# Side-chain swaps in a nanobody against a Clostridium arginine phosphatase

The target is a low molecular weight protein arginine phosphatase from Clostridium: MKILFVCTGNTCRSCMAEAIFNSMSNRGRITAQSAGILVTSHNKTSKNASLVIKENLNTDISDRLAVQLMPEMIRQADYIFTMTAGLKNSVSSNFPEYKNKIFSLPEFVGESDDVIDPMGGDITVYRKTFAQLKVYIIFLITRLKEDRGIY

The starting binder is a nanobody (VHH): QVQLVETGGGLVQAGGSLRLSCAASGSTSSIEDMGWFRQAPGKEREFVATIYWSTGDTYYADSVKGRFTISRDNGKNMVYLQMHSLKPEDTAIYYCAAWSLGGTGDFLLDVYWGQGTQVTVSS

Predicted starting complex, target first:
Amino acid sequence: MKILFVCTGNTCRSCMAEAIFNSMSNRGRITAQSAGILVTSHNKTSKNASLVIKENLNTDISDRLAVQLMPEMIRQADYIFTMTAGLKNSVSSNFPEYKNKIFSLPEFVGESDDVIDPMGGDITVYRKTFAQLKVYIIFLITRLKEDRGIY
Amino acid sequence: QVQLVETGGGLVQAGGSLRLSCAASGSTSSIEDMGWFRQAPGKEREFVATIYWSTGDTYYADSVKGRFTISRDNGKNMVYLQMHSLKPEDTAIYYCAAWSLGGTGDFLLDVYWGQGTQVTVSS
């Protein structure tokens, strides 16, 4: 099973989501990747995102390059989770044949709030985004276990 | 392996206060974090508050921020939710939850839930 998290730039939200999901899975059968819809060339994980991931997951992704969302990634993924409803609409419009596997993460887990965009904020805003994502990903995994019979 | 028991629910007037408690027992050494969730009639369970064990940091849903406080008893397996300025829309069953990474299946994550305690806020 392949999970794909999508945000705008793949330097903050979706790379946090990827790191959190993979910290909670037995890697090998179930893994997450992440990508952005508008990636700037040579962008890496934001400083504050890498700091929050290191402090919570003891993982260093400071040298990770942002990944541009490509059609093959969408085709290969079993589930695609966008950080916001607006991103869901954008991705679904560009890939209508795959819309049945494209969700906003909050919508899929029954939450109303889009994932907070921490860009332009300090470390405390990034910690709030991380905490929100952790809760949403706990619910995501719970739903995957129930709906797919995965244990 | 982990059992969670909530107490402290009840009927309260709008503007009032309640304090919920959750006791964890069993294999509690593997718990990473604890938190509170709620479910109103006909709605899905929604997040309320969580406390991170490693940093002591707290996170709240926007709907309760400034009114609710999550805390824990250090060295005890207790977590609390202090609720102030209660509103009719806070009426729900409140569930304690605990997260552990001790799972052996496809996921390391295990989530444990309490049975819930009813909070009813009358206008």
């Amino acid at each position: 099973m392949k999970i794909l998290f999508v945000c705008t730039g793949n330097t903050c939200r979706s790379c946090m989501a990827e790191a959190i999901f993979n910290s909670m899975s037995n890697r090998g059968r179930i893994t997450a990747q992440s990508a952005g819809i508008l990636v700037t060339s040579h962008n890496k994980t934001s400083k504050n995102a890498s700091l929050v991931i290191k402090e919570n997951l003891n993982t260093d992704i400071s040298d990770r390059l942002a990944v541009q969302l490509m059609p093959e990634m969408i085709r290969q993924a079993d589930y695609i989770f966008t950080m916001t409803a607006g991103l869901k609409n954008s991705v679904s419009s560009n890939f209508p044949e795959y819309k049945n596997k494209i969700f906003s993460l909050p919508e899929f887990v029954g939450e109303s709030d889009d994932v907070i965009d921490p860009m332009g904020g300090d470390i405390t805003v990034y910690r709030k985004t991380f905490a929100q994502l952790k809760v949403y990903i706990i619910f995501l995994i719970t739903r995957l276990k129930e709906d797919r019979g995965i244990y | 392996q982990v059992q969670l028991v909530e107490t402290g629910g009840g009927l309260v007037q709008a503007g009032g206060s309640l304090r919920l408690s959750c006791a964890a027992s069993g294999s509690t050494s593997s718990i990473e974090d604890m938190g509170w969730f709620r479910q109103a009639p006909g709605k899905e369970r929604e997040f309320v508050a969580t406390i991170y064990w490693s940093t002591g940091d707290t996170y709240y849903a926007d709907s309760v921020k400034g009114r609710f406080t999550i805390s824990r008893d250090n060295g005890k397996n207790m977590v609390y939710l202090q609720m102030h300025s209660l509103k009719p829309e806070d009426t729900a069953i409140y569930y304690c939850a605990a997260w552990s990474l001790g799972g052996t299946g496809d996921f390391l994550l295990d989530v444990y839930w309490g049975q819930g305690t009813q909070v009813t806020v009358s206008s």

The site centres on a helical face carrying target V135, I138, F139 and I141, flanked by K134 and K145. Next to it lie target M24, the S25–N26 loop and the tail at I150–Y151. The nanobody covers this surface with its CDR loops, mainly CDR3, and part of its framework.

All structures and binding effects here are computed, and none is measured experimentally. Numbering runs sequentially along each chain, with no antibody scheme. Every swap is in the binder, and "the template" means the best design so far.

## 1. L109→E

L109→E, in CDR3, is predicted to be strongly deleterious. The leucine rests against target M24, I138 and I141, while its backbone hydrogen-bonds to M24 and K145. The mutant cannot be placed reliably on the target, plausibly because a carboxylate is costly to bury among nonpolar side chains.

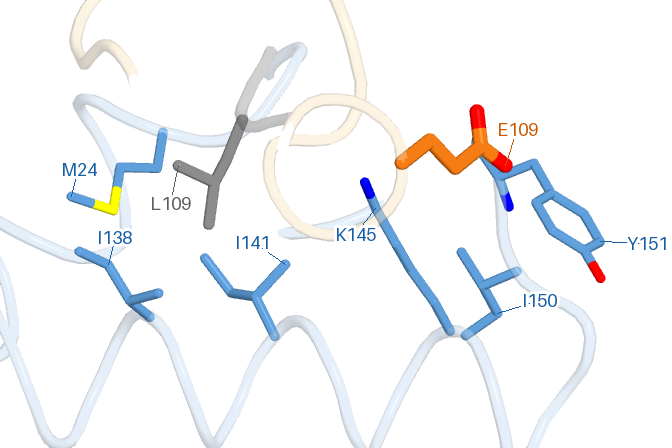
L109→E laid onto the template's pose, with the old side chain gray, the new one orange and target residues, including M24, I138 and I141, blue. Only one of the repeated predictions is pictured each time, with dashes for its possible hydrogen bonds; some don't hold up in repeat predictions, and the text doesn't count them.

## 2. F107→P and V111→F

Together, the CDR3 swaps F107→P and V111→F are expected to reduce affinity sharply. F107 nestles among target residues including F21, I30, I141 and I150, whereas V111 only grazes target I138 and T142. No trustworthy pose emerges for the mutant. Losing the buried ring is a likely cause, but neither swap is isolated.

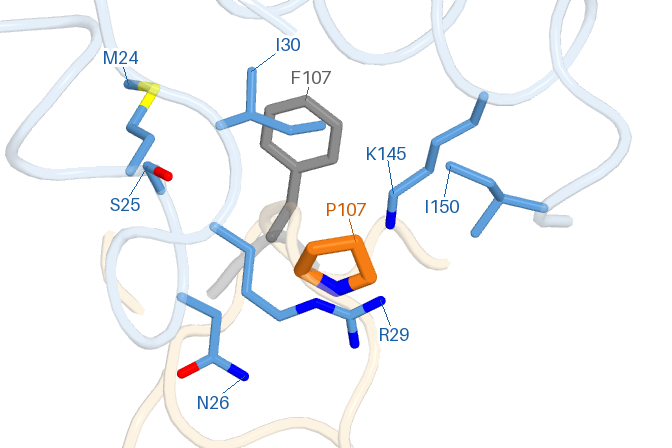
F107→P with target residues including M24, I30, K145 and I150.

## 3. L109→I

The swap L109→I is predicted to be harmful. Isoleucine still touches target M24, but loses the backbone bond to it and the packing against I138 and I141. Binder L101 and L108 also stop packing against M24. Branching closer to the backbone seems to spoil the fit despite similar hydrophobicity.

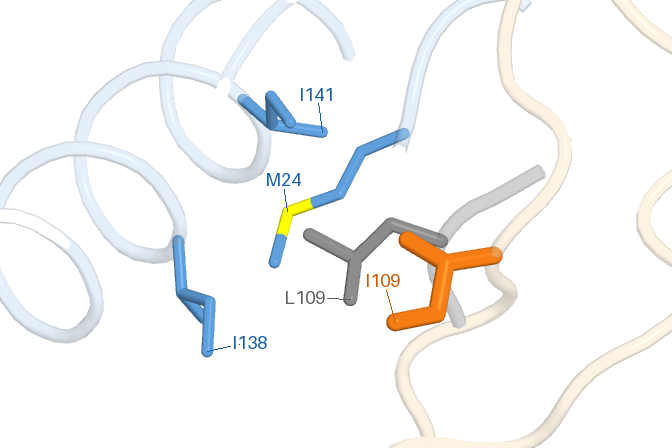
L109→I beside target M24, I138 and I141.

## 4. Y59→K and V111→L

Pairing Y59→K in CDR2 with V111→L in CDR3 is predicted to be deleterious. Position 59 trades target A131 and Q132 for V135, L111 settles against target T142, and binder Y52 gains a hydrogen bond to the A131 backbone. These gains may not repay the lost tyrosine packing, though either swap could be responsible.

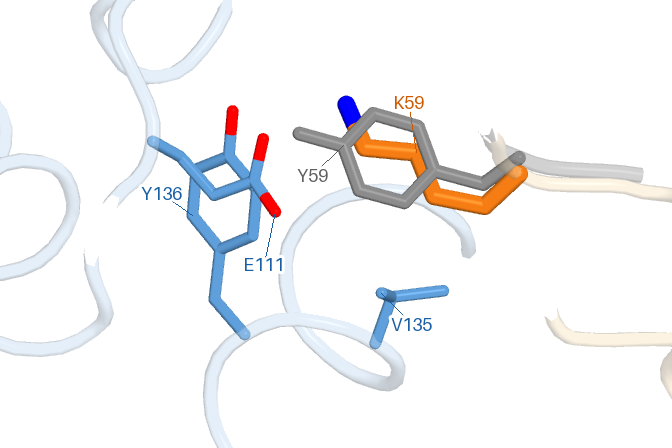
Y59→K near target E111, V135 and Y136, with the old binder laid onto the new pose.

## 5. T104→N

In CDR3, T104→N is predicted to be neutral, so the starting design remains the template. Threonine only brushes target N26, and asparagine finds no lasting partner. Binder D106 picks up contact with target Y151, without evident benefit.

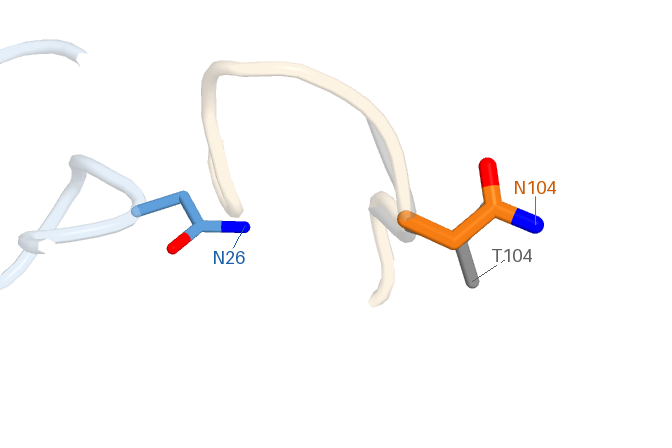
T104→N and target N26.

## 6. D33→Y

D33→Y, in CDR1, is expected to enhance affinity greatly, and this mutant becomes the template. The aspartate forms a salt bridge with target K134, while the tyrosine lies against target V135 and I138. Binder E32 takes over the K134 bridge, so the gain probably comes from covering nonpolar helix surface while the lysine keeps a partner.

The framework contacts shift too. Binder R45 pairs with target E146, binder E44 releases target R143, and binder F47 moves from target V135 to E111.

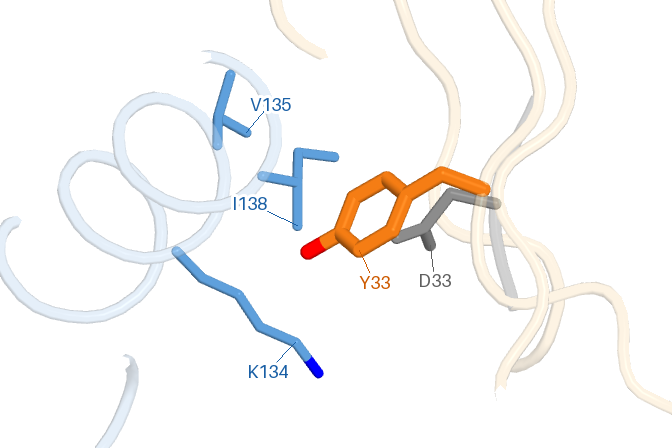
D33→Y with target K134, V135 and I138, the old binder laid onto the new pose.

## 7. G103→N and L108→Y

Combining G103→N and L108→Y in CDR3 is predicted to be harmful. Both new residues hydrogen-bond to target N26, and Y108 keeps the leucine's backbone bond to target M24. However, binder T104 loses its own bond to N26, and binder E32 loses its bridge to target K134. The new bonds may simply come at the expense of existing ones, and the blame cannot be split between the swaps.

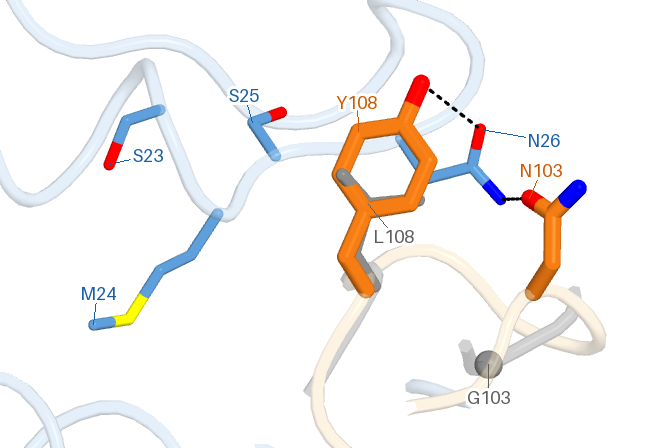
L108→Y and G103→N alongside target S23, M24, S25 and N26.

## 8. Y59→D

With Y59→D, affinity is expected to be much reduced. In this template the CDR2 tyrosine leans on target V135, which the short aspartate hardly reaches. Binder E32 also parts from target K134, and binder L109 from target I141. A charged group is presumably a poor substitute for a ring over valine.

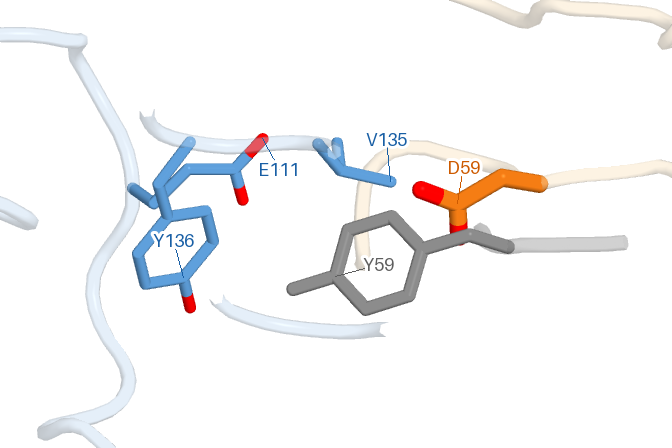
Y59→D near target E111, V135 and Y136.

## 9. G103→E

G103→E is predicted to be deleterious. Glycine scarcely touches target N26, and glutamate gains a backbone bond to it, but binder T104 again loses its own. Binder D106 gains contacts with target Y151 while losing a salt bridge to target R29, and binder L109 leaves target I141. Glycine may allow a loop shape that larger residues disturb.

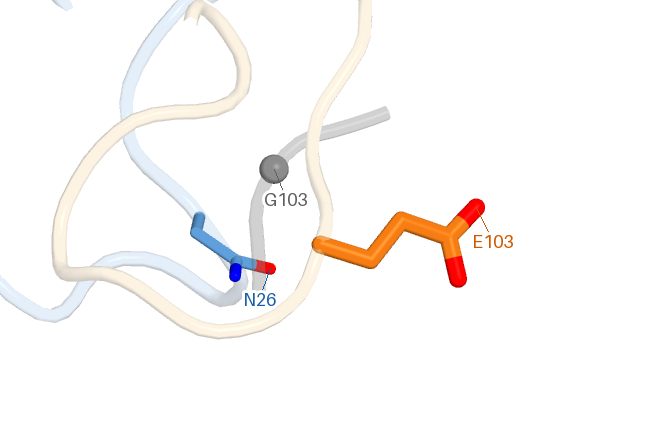
G103→E and target N26.

## 10. Y52→D and D110→E

Y52→D in CDR2 plus D110→E in CDR3 is predicted to be beneficial, and both swaps enter the template. Y52 only skims target K134, and D52 has no stable contact. E110 keeps the aspartate's salt bridge to target K145. Nearby, binder F107 gains packing on target S25 and binder L109 a backbone bond to target M24, although T104 loses its bond to target N26. The longer acid may let CDR3 sit more comfortably, but the credit belongs to the pair.

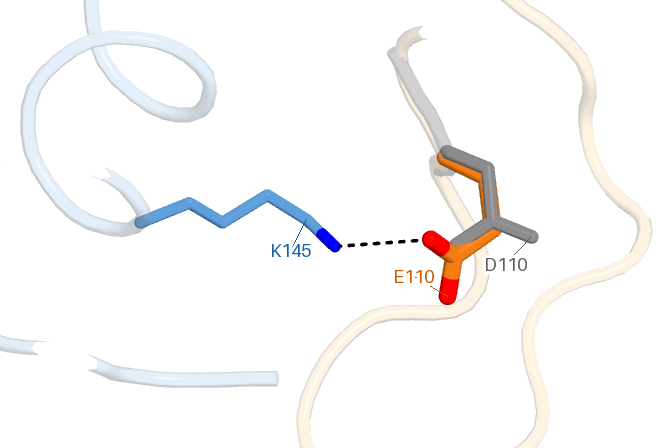
D110→E beside target K145.

## 11. L109→F

The swap L109→F is predicted to be very harmful. The ring touches target M24 and I141 but loses I138 and the backbone bond to M24. Farther off, binder E32 loses target K134 and binder Y59 loses a hydrogen bond to target Y136. Such scattered changes suggest that the ring is too bulky and shifts the binder.

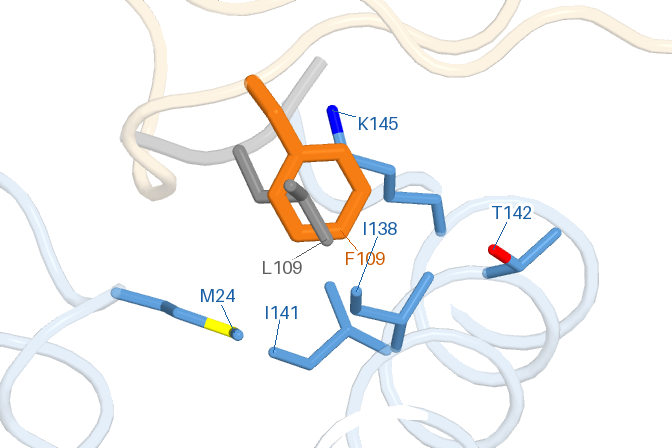
L109→F among target M24, I138, I141, T142 and K145.

## 12. F107→Q

F107→Q is expected to reduce affinity severely. Phenylalanine fills the pocket formed by target F21, I30, I141, K145 and I150, whereas glutamine makes only glancing contact with target M24 and S25. Binder positions 106 and 107 both lose their backbone bonds to target Y151. This single swap supports the idea that the ring anchors CDR3.

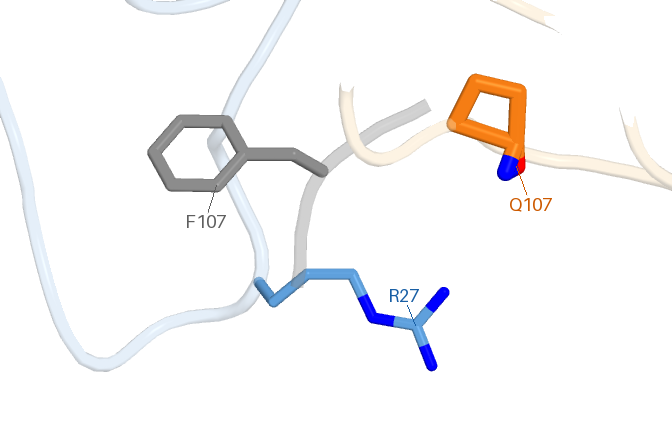
F107→Q with target R27, the old binder laid onto the new pose.

## 13. L101→M

In CDR3, L101→M is predicted to be helpful and is carried forward. The template's leucine barely reaches target M24, while methionine packs against it. Its flexible, unbranched chain probably closes the gap, outweighing a lost contact between binder T50 and target V135.

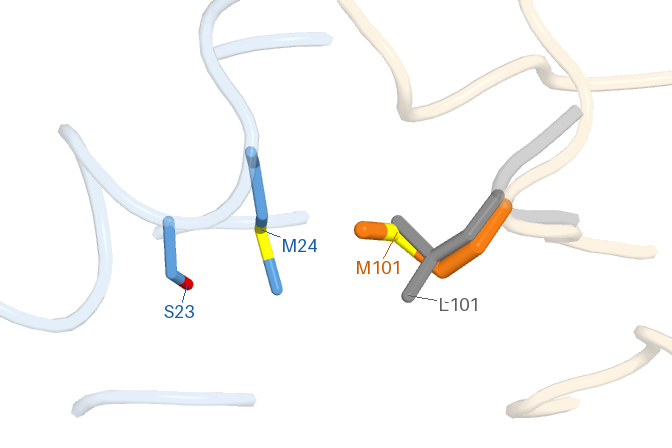
L101→M beside target S23 and M24.

## 14. L109→I

On the updated template, L109→I is again predicted to be deleterious. Isoleucine retains target M24 and I141 but misses I138, and binder M101 comes off M24. Both isoleucine mutants and the phenylalanine mutant lose I138, which suggests that leucine's shape is what spans this groove.

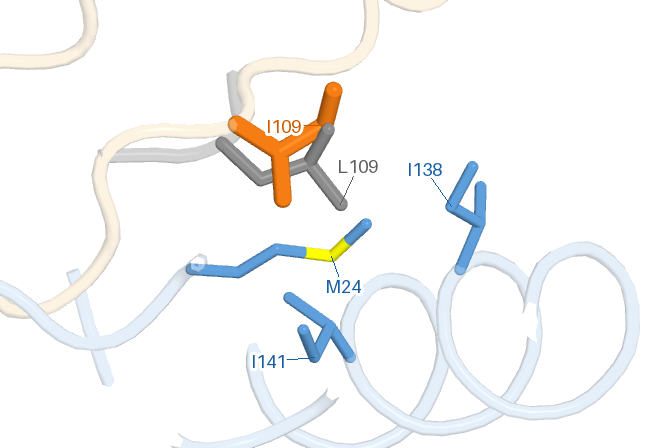
L109→I with target M24, I138 and I141.

## 15. W99→D

W99→D, near the start of CDR3, is predicted to be highly deleterious. Tryptophan covers target I138 and F139 and hydrogen-bonds to target T142. Aspartate keeps only I138. Binder Y33 and V111 also lose their packing on target V135 and T142, respectively, so the indole probably supports its neighbours as well as covering the helix.

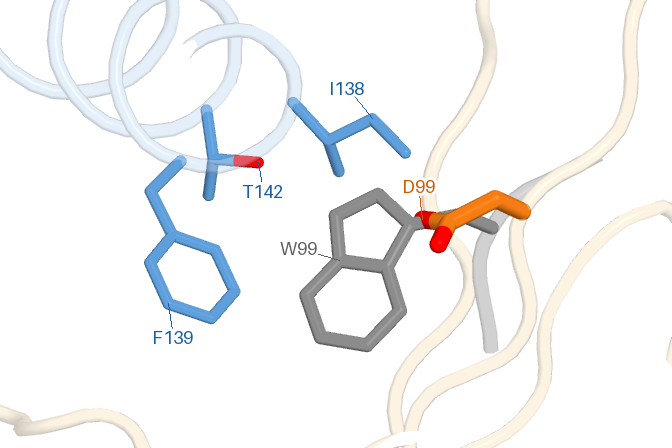
W99→D with target I138, F139 and T142.

## 16. M101→Y

The swap M101→Y is expected to reduce affinity. Both side chains contact target M24, so that contact alone does not explain the result. Binder L109 does lose target I141, hinting that the rigid ring disturbs nearby packing.

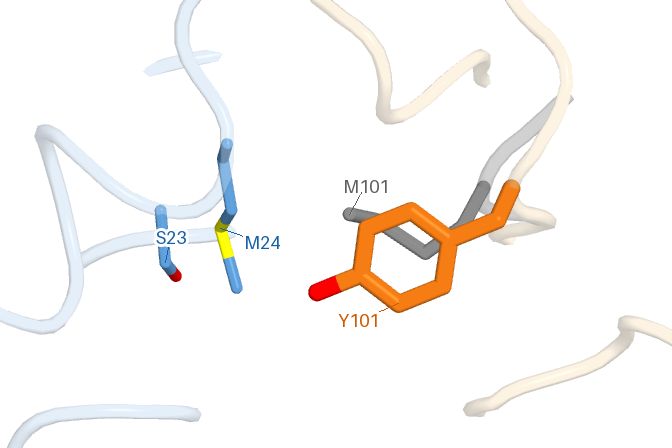
M101→Y beside target S23 and M24.

## 17. T104→S

T104→S is predicted to be harmless, but offers no gain, and the template keeps threonine. Both residues bond to target N26 through the backbone. As with the asparagine mutant, the side chain appears to matter little.

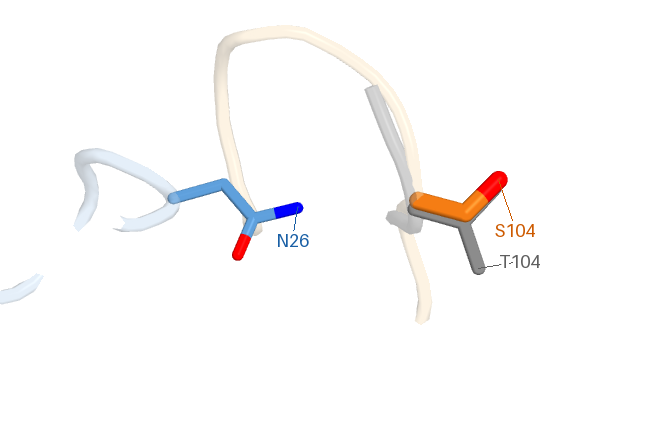
T104→S and target N26.

## 18. L108→I and E110→S

Making L108→I and E110→S together in CDR3 is predicted to be harmful, and neither is kept. I108 preserves the backbone bond and packing with target M24 but loses N26. S110 cannot form the salt bridge to target K145, and binder M101 loses M24. The missing charge pair is a plausible cause, though the isoleucine may contribute.

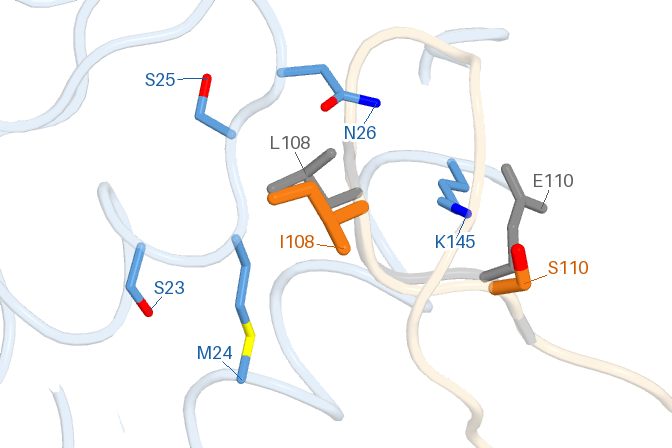
L108→I and E110→S with target S23, M24, S25, N26 and K145.

## What this target wants from a binder

The best design overall is mutant 13: QVQLVETGGGLVQAGGSLRLSCAASGSTSSIEYMGWFRQAPGKEREFVATIDWSTGDTYYADSVKGRFTISRDNGKNMVYLQMHSLKPEDTAIYYCAAWSMGGTGDFLLEVYWGQGTQVTVSS

It carries D33→Y, Y52→D, L101→M and D110→E. Together these are expected to enhance affinity greatly over the start, and the interface is modelled with confidence.

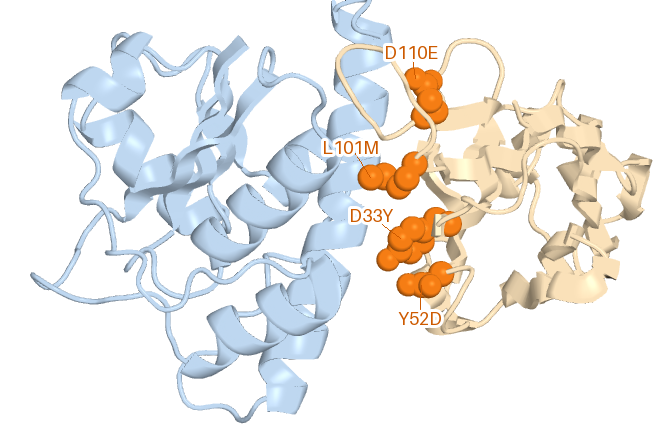
The final complex, with the target pale blue, the binder pale orange and the side chains that differ from the start as orange spheres.

The predictions favor a closely fitted hydrophobic core. That means phenylalanine at binder 107 in the pocket by target F21 and I30, and leucine at 109 between target M24, I138 and I141. Aromatic residues at binder 33, 59 and 99 cover the target helix from V135 to F139, and a flexible methionine at 101 reaches target M24.

Around that core, the favored design pairs binder E32, E110, D106 and R45 with target K134, K145, R29 and E146, respectively. Its CDR3 backbone hydrogen-bonds to target M24, N26 and Y151, and binder 104 tolerates the small polar residues tried.

The predictions argue against acids at binder 59, 99 or 109, glutamine at 107, isoleucine or phenylalanine at 109, and tyrosine at 101. They also favor keeping glycine at 103, since both mutants that add a hydrogen bond from there to target N26 lose contacts elsewhere.